Side-chain changes in a nanobody designed against a cytochrome c domain-containing protein

The target was a cytochrome c domain-containing protein from environmental samples, possibly a single domain of it: MDLKRIQLLFLPFLALGAEDFMSNYEYGQMLYNNPRGISCAKCHGEKGEGKFIGQYYKKDKKLKKIVLQEIHGARINDKTLKQIQDSVSKTHDVMPTYSLTDEETKAIYEYLQKIKNKS

The starting nanobody, numbered sequentially along its chain, was: QVQLVESGGGLVQAGGSLRLSCTASGRIDSGDIVAWFRQAPGKERDRVSAIDWGGDSTWYHDSVKGRFTISRDNAKNTVYLQMNSLKPEDTAVYYCAALVRDEVDPRIPTVYWGQGTQVTVSS

Predicted starting complex, target first:
């Protein structure tokens, strides 16, 4: 098999990306589960539906007692591409910052759109 | 330029195991993807598994999940496919392939293919 530039000629519908080698869905699935950091699924669920991830006790000065606080990963399968792009580029609360390109973030977004209604 | 050389193929009984290796010569960077494909006689080529070179992002075809494991060793420029619980349906020529982003124009990636290694699973 000759693998140099001939592959582009045999795959006329190959986008200037990974589509014929790997679909956007498969690429997005790969990145969602391992975005070179803490998995999105660990905090946001397997389909981006949101997930309880922990709890802690804190002192409420107003009530003068210790109260239970829950930590939830937000539902993200209903976010726009821009919202996801903004969220992964900036540390806020317990969510880490990721080194993801716009192309990688778009793949995650498209994966979430396809998976959110699967049973 | 990247060249890929597969090894580890052979004849094995159903239920057995094989470990395929794919060694790359040339530059593979983070963000590039290495995958295993297979093609049985008279069938289309299928992607079996893939791994992100910079991280541990992996993908598996549903037919091999739980039985096959892809891994990498960047120091050796090598990707492995551990194949367990092999079935006669896994018989194919297995190809290593790499999707490598062009250093001059990263919007035009190049796919490099290995020569293939035969895996035969007898019942």

All structures and effects described here came from computational prediction rather than measurement, and may not reflect real binding.

The first design, Ala35Tyr in CDR1, looked like a step backward in predicted binding. Neither it nor the starting nanobody could be placed reliably on the target, so there were no contacts to explain the difference. The starting design remained the parent sequence.

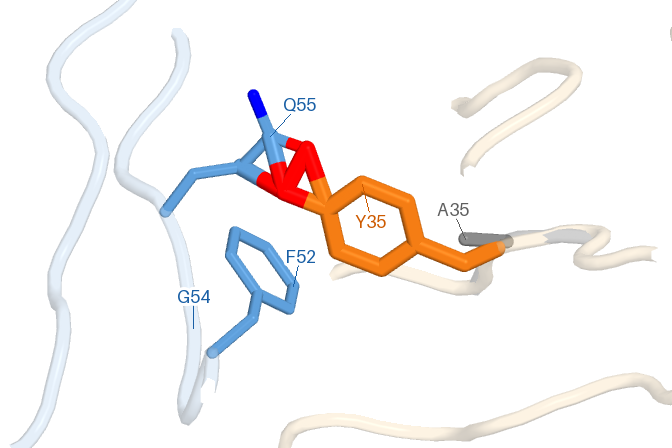
Ala35Tyr near target Phe52, Gly54 and Gln55, with the old side chain in gray, the new one in orange and target residues in blue. Dashes in these pictures mark polar contacts in a single prediction; the text follows the consensus of the predictions, so the two can differ.

With Pro109Arg in CDR3, the nanobody was predicted to bind far more strongly. Where the proline version had no dependable binding mode, the arginine formed a salt bridge with target Glu103. A long, positive side chain plausibly suited this acidic stretch of helix, although removing proline may also have freed the loop. This design became the parent sequence.

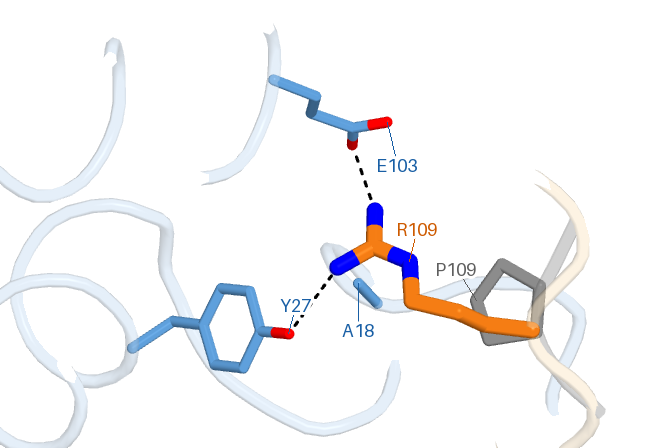
Pro109Arg with target Ala18, Tyr27 and Glu103.

In terms of predicted binding, Arg107Trp in CDR3 was a large step backward from the parent sequence. The arginine had only grazed target Thr101, yet with tryptophan the complex could no longer be modelled with confidence. So light a contact did not account for the loss, and Arg107 was kept.

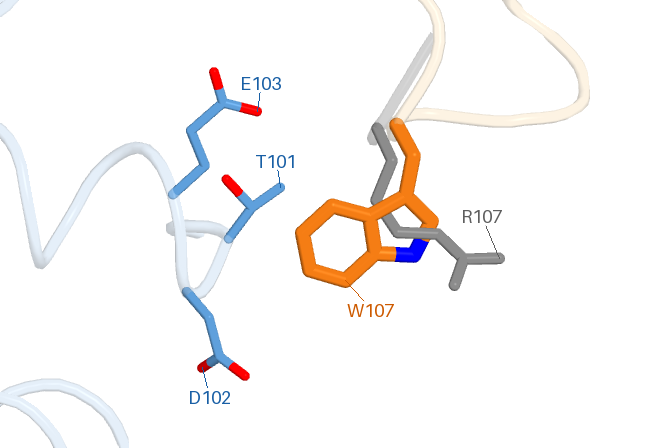
Arg107Trp with target Thr101, Asp102 and Glu103.

Predicted affinity following Asp105Asn, also in CDR3, was roughly maintained. Neither residue made lasting contact with the target, which probably explains why removing the charge mattered little. The parent sequence was unchanged.

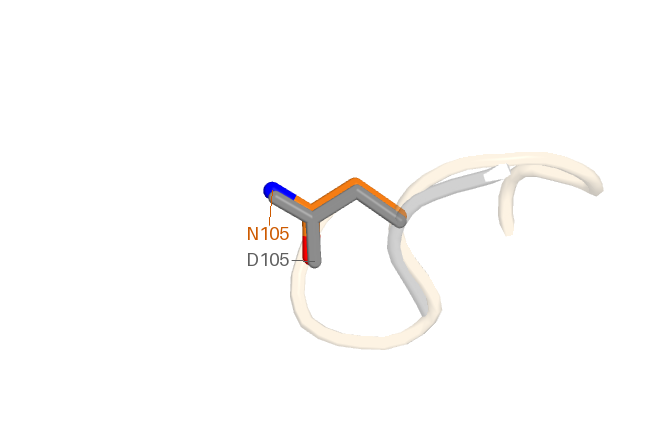
Asp105Asn, with no target residue close enough to be drawn.

The Asp52Ser mutant, altered in CDR2, looked like an improvement in the model. The aspartate had both packed against and hydrogen-bonded to target Asn34, and the serine kept only the packing. In CDR1, however, the backbone of binder Ser30 gained a hydrogen bond to that asparagine, and binder Asp32 gained a salt bridge with target Arg36. The smaller, neutral residue may have let the neighbouring loop settle against the target. Ser52 was carried forward.

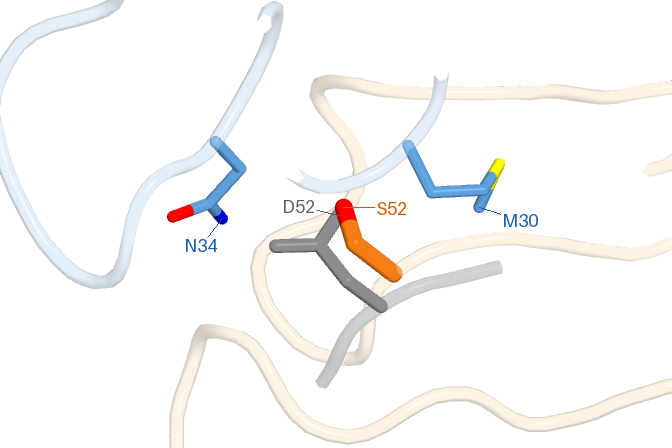
Asp52Ser with target Met30 and Asn34.

When Asp32Glu, Ser57Gly, Arg101Asn and Arg107Asn were made together, the nanobody was expected to bind far less strongly. Glu32 lost the salt bridge with target Arg36. Ser57 had packed on target Met30 and Asn33 and hydrogen-bonded to the Met30 backbone, whereas glycine only brushed Met30. Arg101, despite lying near the like charge of target Arg36, had made a salt bridge with target Glu104 and a hydrogen bond to the backbone of target Ser99; asparagine kept neither and just reached target Tyr27. Asn107 packed on target Glu103, but the backbone hydrogen bond from binder Ser30 disappeared. The loss of so many polar contacts was a likely cause, though no single change could be blamed. The parent sequence was retained.

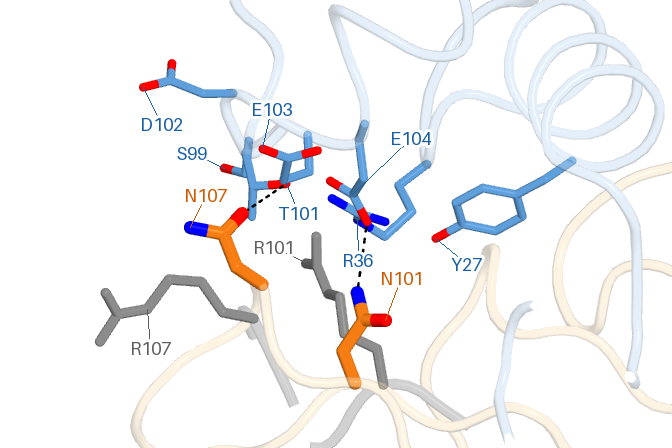
Arg101Asn and Arg107Asn with target Tyr27, Arg36, Ser99 and Thr101 to Glu104.

For modelled binding, Arg107Trp, now made alongside Ser52, was a large step backward. The indole packed on target Glu103, replacing the arginine's faint contact with target Thr101, and binder Arg109 gained a hydrogen bond to target Tyr27. These apparent gains left the result unexplained, and the change was not adopted.

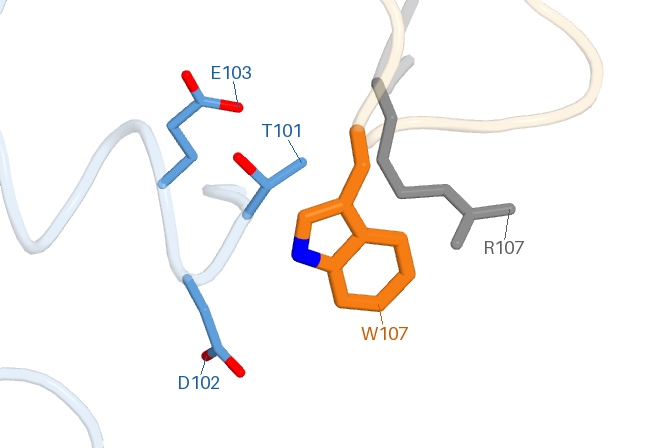
Arg107Trp in the Ser52 background, with target Thr101, Asp102 and Glu103.

Computed affinity after Ser52Tyr fell sharply relative to the parent sequence. Serine had packed only on target Asn34, while tyrosine also reached target Leu31 and Pro35 and hydrogen-bonded to the Pro35 backbone. Binder Ala50 also came to rest on target Met30. Against this, the binder lost the Ser30 backbone hydrogen bond, the Asp32 salt bridge and the packing of Leu99 on target Tyr27. The bulky ring seemed to win its contacts at its neighbours' expense, and Ser52 stayed.

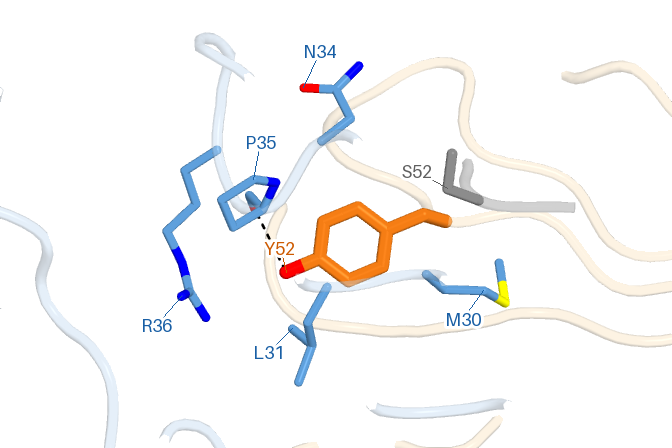
Ser52Tyr with target Met30, Leu31, Asn34, Pro35 and Arg36.

The mutant combining Ser30Ala, Ser57Tyr, Asp102Asn and Arg107Trp looked like an improvement in predicted binding. The nanobody shifted on the target. Tyr57 gave up the serine's hydrogen bond to the Met30 backbone but lay across target Met22, Met30 and Asn34, and methionines are good partners for an aromatic ring. Trp107 packed on target Asp102, Glu103 and Lys106, and binder Arg101 now rested on target Thr101. Ala30 lost the serine's hydrogen bonds to target Asn34 and only skimmed target Arg36, while binder position 102 made no stable contact before or after. The Asp32 salt bridge also went, as did the packing of binder Arg47 on target Met22 and of binder Trp59 on target Glu26.

Broader packing may have outweighed these losses, but no one change could take the credit. Since Trp107 had twice been unfavourable alone, any benefit from it presumably depended on the accompanying changes. All four entered the parent sequence.

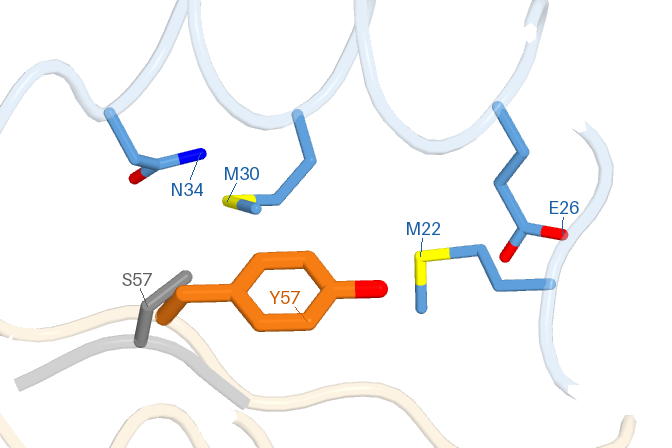
Ser57Tyr with target Met22, Glu26, Met30 and Asn34.

On receiving Tyr57Val, Pro106Arg, Arg109Tyr and Val111Thr, the nanobody was predicted to bind much more weakly. No reliable complex emerged, so only the former contacts could be assessed. The design removed the ring lying on the target's methionines and the arginine that packed on target Tyr27 and paired with target Glu103. It also put a hydroxyl where Val111 had met the nonpolar target Ala18 and Phe21. Pro106 had been only marginally in touch with target Glu103. Any of the changes might have contributed, and none was kept.

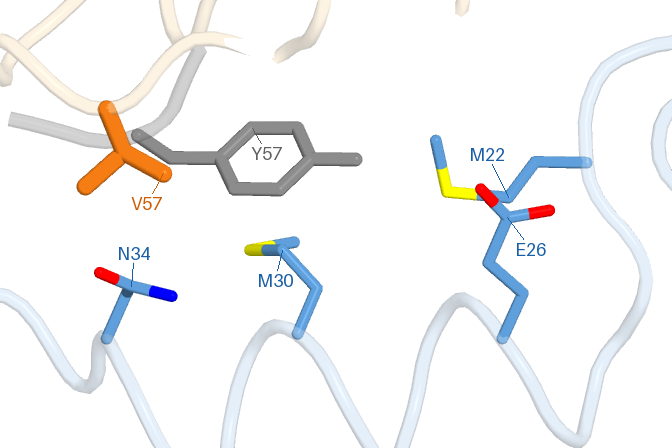
Tyr57Val with target Met22, Glu26, Met30 and Asn34.

In terms of expected binding, the combination of Gly54Trp, Leu99Trp, Arg101Leu and Arg109Leu fell far behind the parent sequence. Its placement on the target was uncertain. Gly54 had just reached target Arg36 and Leu99 had fitted against target Ala18 and Phe21, so tryptophan may have been too large at either site. Arg101 had packed on target Thr101, and a leucine at 109 could not replace the salt bridge with target Glu103. The design was set aside.

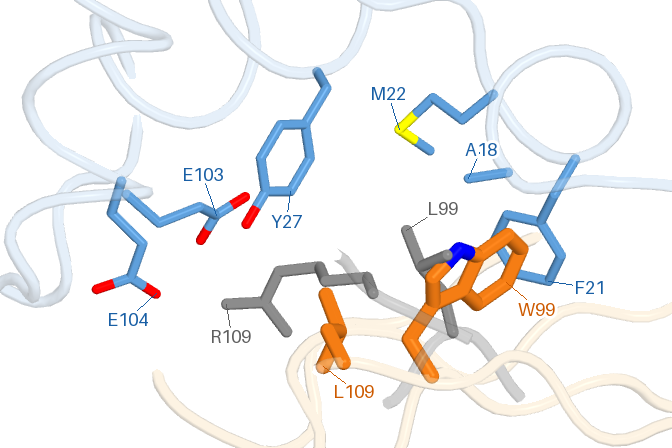
Leu99Trp and Arg109Leu with target Ala18, Phe21, Met22, Tyr27, Glu103 and Glu104.

Predicted affinity following Ala30Gln, Tyr57Arg, Leu99Tyr and Arg109Asn decreased greatly. Again the binding mode was unresolved. Ala30 had been peripheral, near target Arg36, but the other changes placed a charge at the position facing the target's methionines, enlarged the residue beside target Phe21 and removed the positive partner of target Glu103. Their effects could not be separated, and the parent sequence stood.

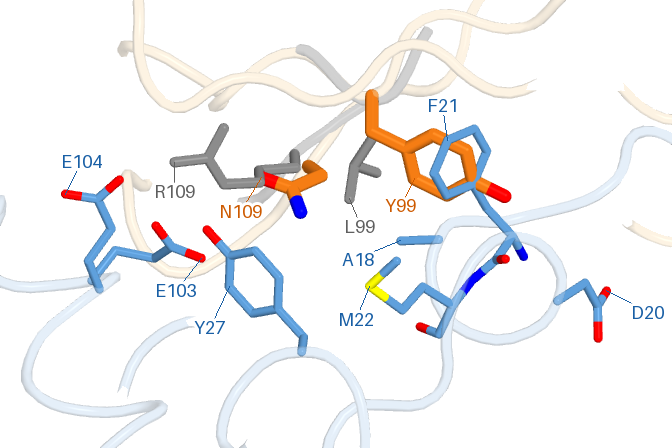
Arg109Asn and Leu99Tyr with target Ala18, Asp20, Phe21, Met22, Tyr27, Glu103 and Glu104.

The mutant bearing Ile33Leu, Tyr57Lys, Leu99Tyr and Arg101Gln looked like a major step backward in the prediction. It found no settled position even though Arg109 was intact, suggesting that this residue was not sufficient. Ile33 in CDR1 had packed on target Phe21, Met22, Tyr27 and Met30, where even an isomer might fit differently. The other changes disturbed residues that had rested on the target's methionines, Ala18, Phe21 and Thr101. None was carried forward.

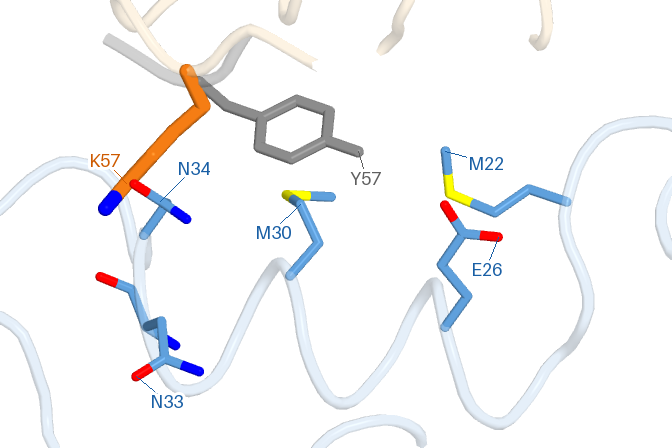
Tyr57Lys with target Met22, Glu26, Met30, Asn33 and Asn34.

With Ala98Leu at the base of CDR3, the nanobody was expected to bind far less strongly. Alanine had lightly touched target Phe21, whereas leucine made no consistent contact and the nanobody adopted a different orientation. The larger side chain may have disturbed the footing of the loop instead of extending the interface. Ala98 was retained.

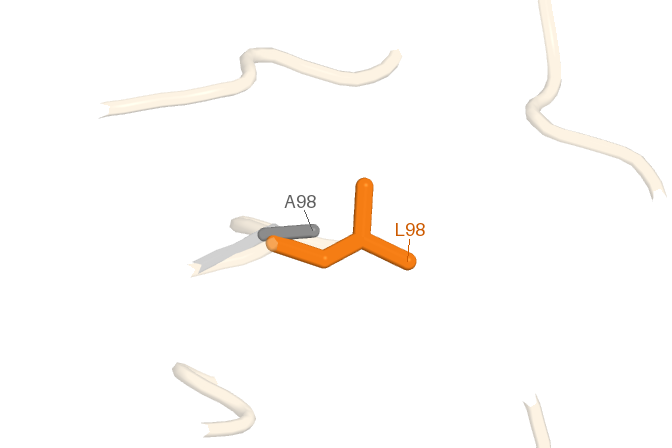
Ala98Leu, with no target residue close enough to be drawn.

As for computed binding, the set of Ser52Asp, Tyr57Ser, Trp107Asn and Arg109Ala was a large step backward. The nanobody shifted, and Asp52 formed a salt bridge with target Arg36 where serine had no longer made steady contact. Ser57 hydrogen-bonded to the backbone of target Met30 and Asn34 but did not reach target Met22. Binder Arg47 and Trp59 regained their packing, while binder Arg101 left target Thr101. Asn107 only grazed target Glu103, and Ala109 lost both the salt bridge and the packing on target Tyr27. The new contacts apparently did not compensate for shortening three large side chains, and the parent sequence was kept.

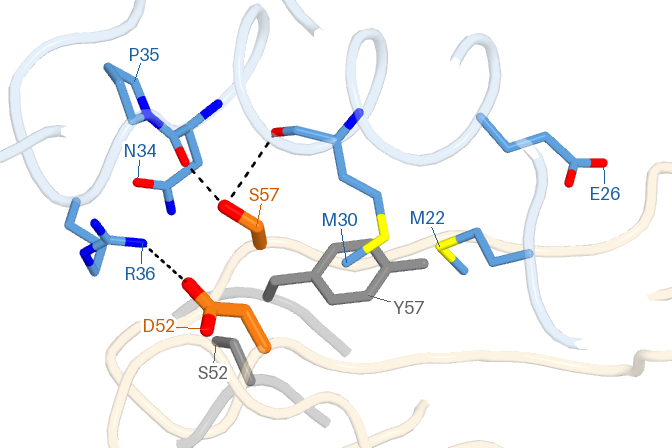
Tyr57Ser and Ser52Asp with target Met22, Glu26, Met30, Asn34, Pro35 and Arg36.

The best design overall thus carried Ser30Ala, Asp52Ser, Ser57Tyr, Asp102Asn, Arg107Trp and Pro109Arg. It had a confidently modelled interface and was predicted to bind far better than the starting nanobody: QVQLVESGGGLVQAGGSLRLSCTASGRIDAGDIVAWFRQAPGKERDRVSAISWGGDYTWYHDSVKGRFTISRDNAKNTVYLQMNSLKPEDTAVYYCAALVRNEVDPWIRTVYWGQGTQVTVSS

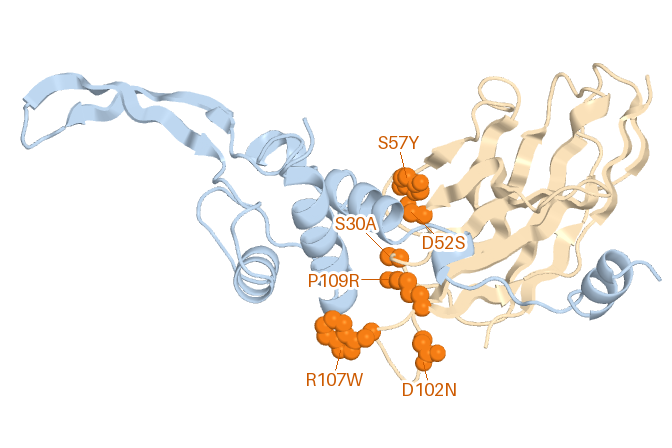
The final complex, with the target in pale blue, the binder in pale orange and side chains that differ from the start as orange spheres.

Taken together, the predictions favoured a nonpolar surface built around target Phe21. Binder Ile33, Ala35, Phe37, Ala97, Leu99 and Val111 all packed on that ring, with Leu99 and Val111 also covering target Ala18 and framework Trp113 meeting target Leu16. Framework Arg47 hydrogen-bonded to the Phe21 backbone and paired with target Glu26. Beside this core, the target's Met22 and Met30 appeared to suit an aromatic residue at binder position 57, although that position was never changed alone.

At the acidic helix, the predictions favoured arginine at binder position 109, paired with target Glu103 and lying on target Tyr27. This was the single change with the largest predicted gain. Binder Arg101 rested nearby on target Thr101, while tryptophan at 107 was favoured only in company with the changes at 30, 57 and 102. Binder position 52 did best with a small, neutral serine. The predictions argued against added bulk at binder positions 35, 52 and 98 and, less directly, against larger rings at 99 or the loss of Tyr57 or Arg109. New local contacts were not in themselves a sign of better predicted binding, particularly when they displaced others.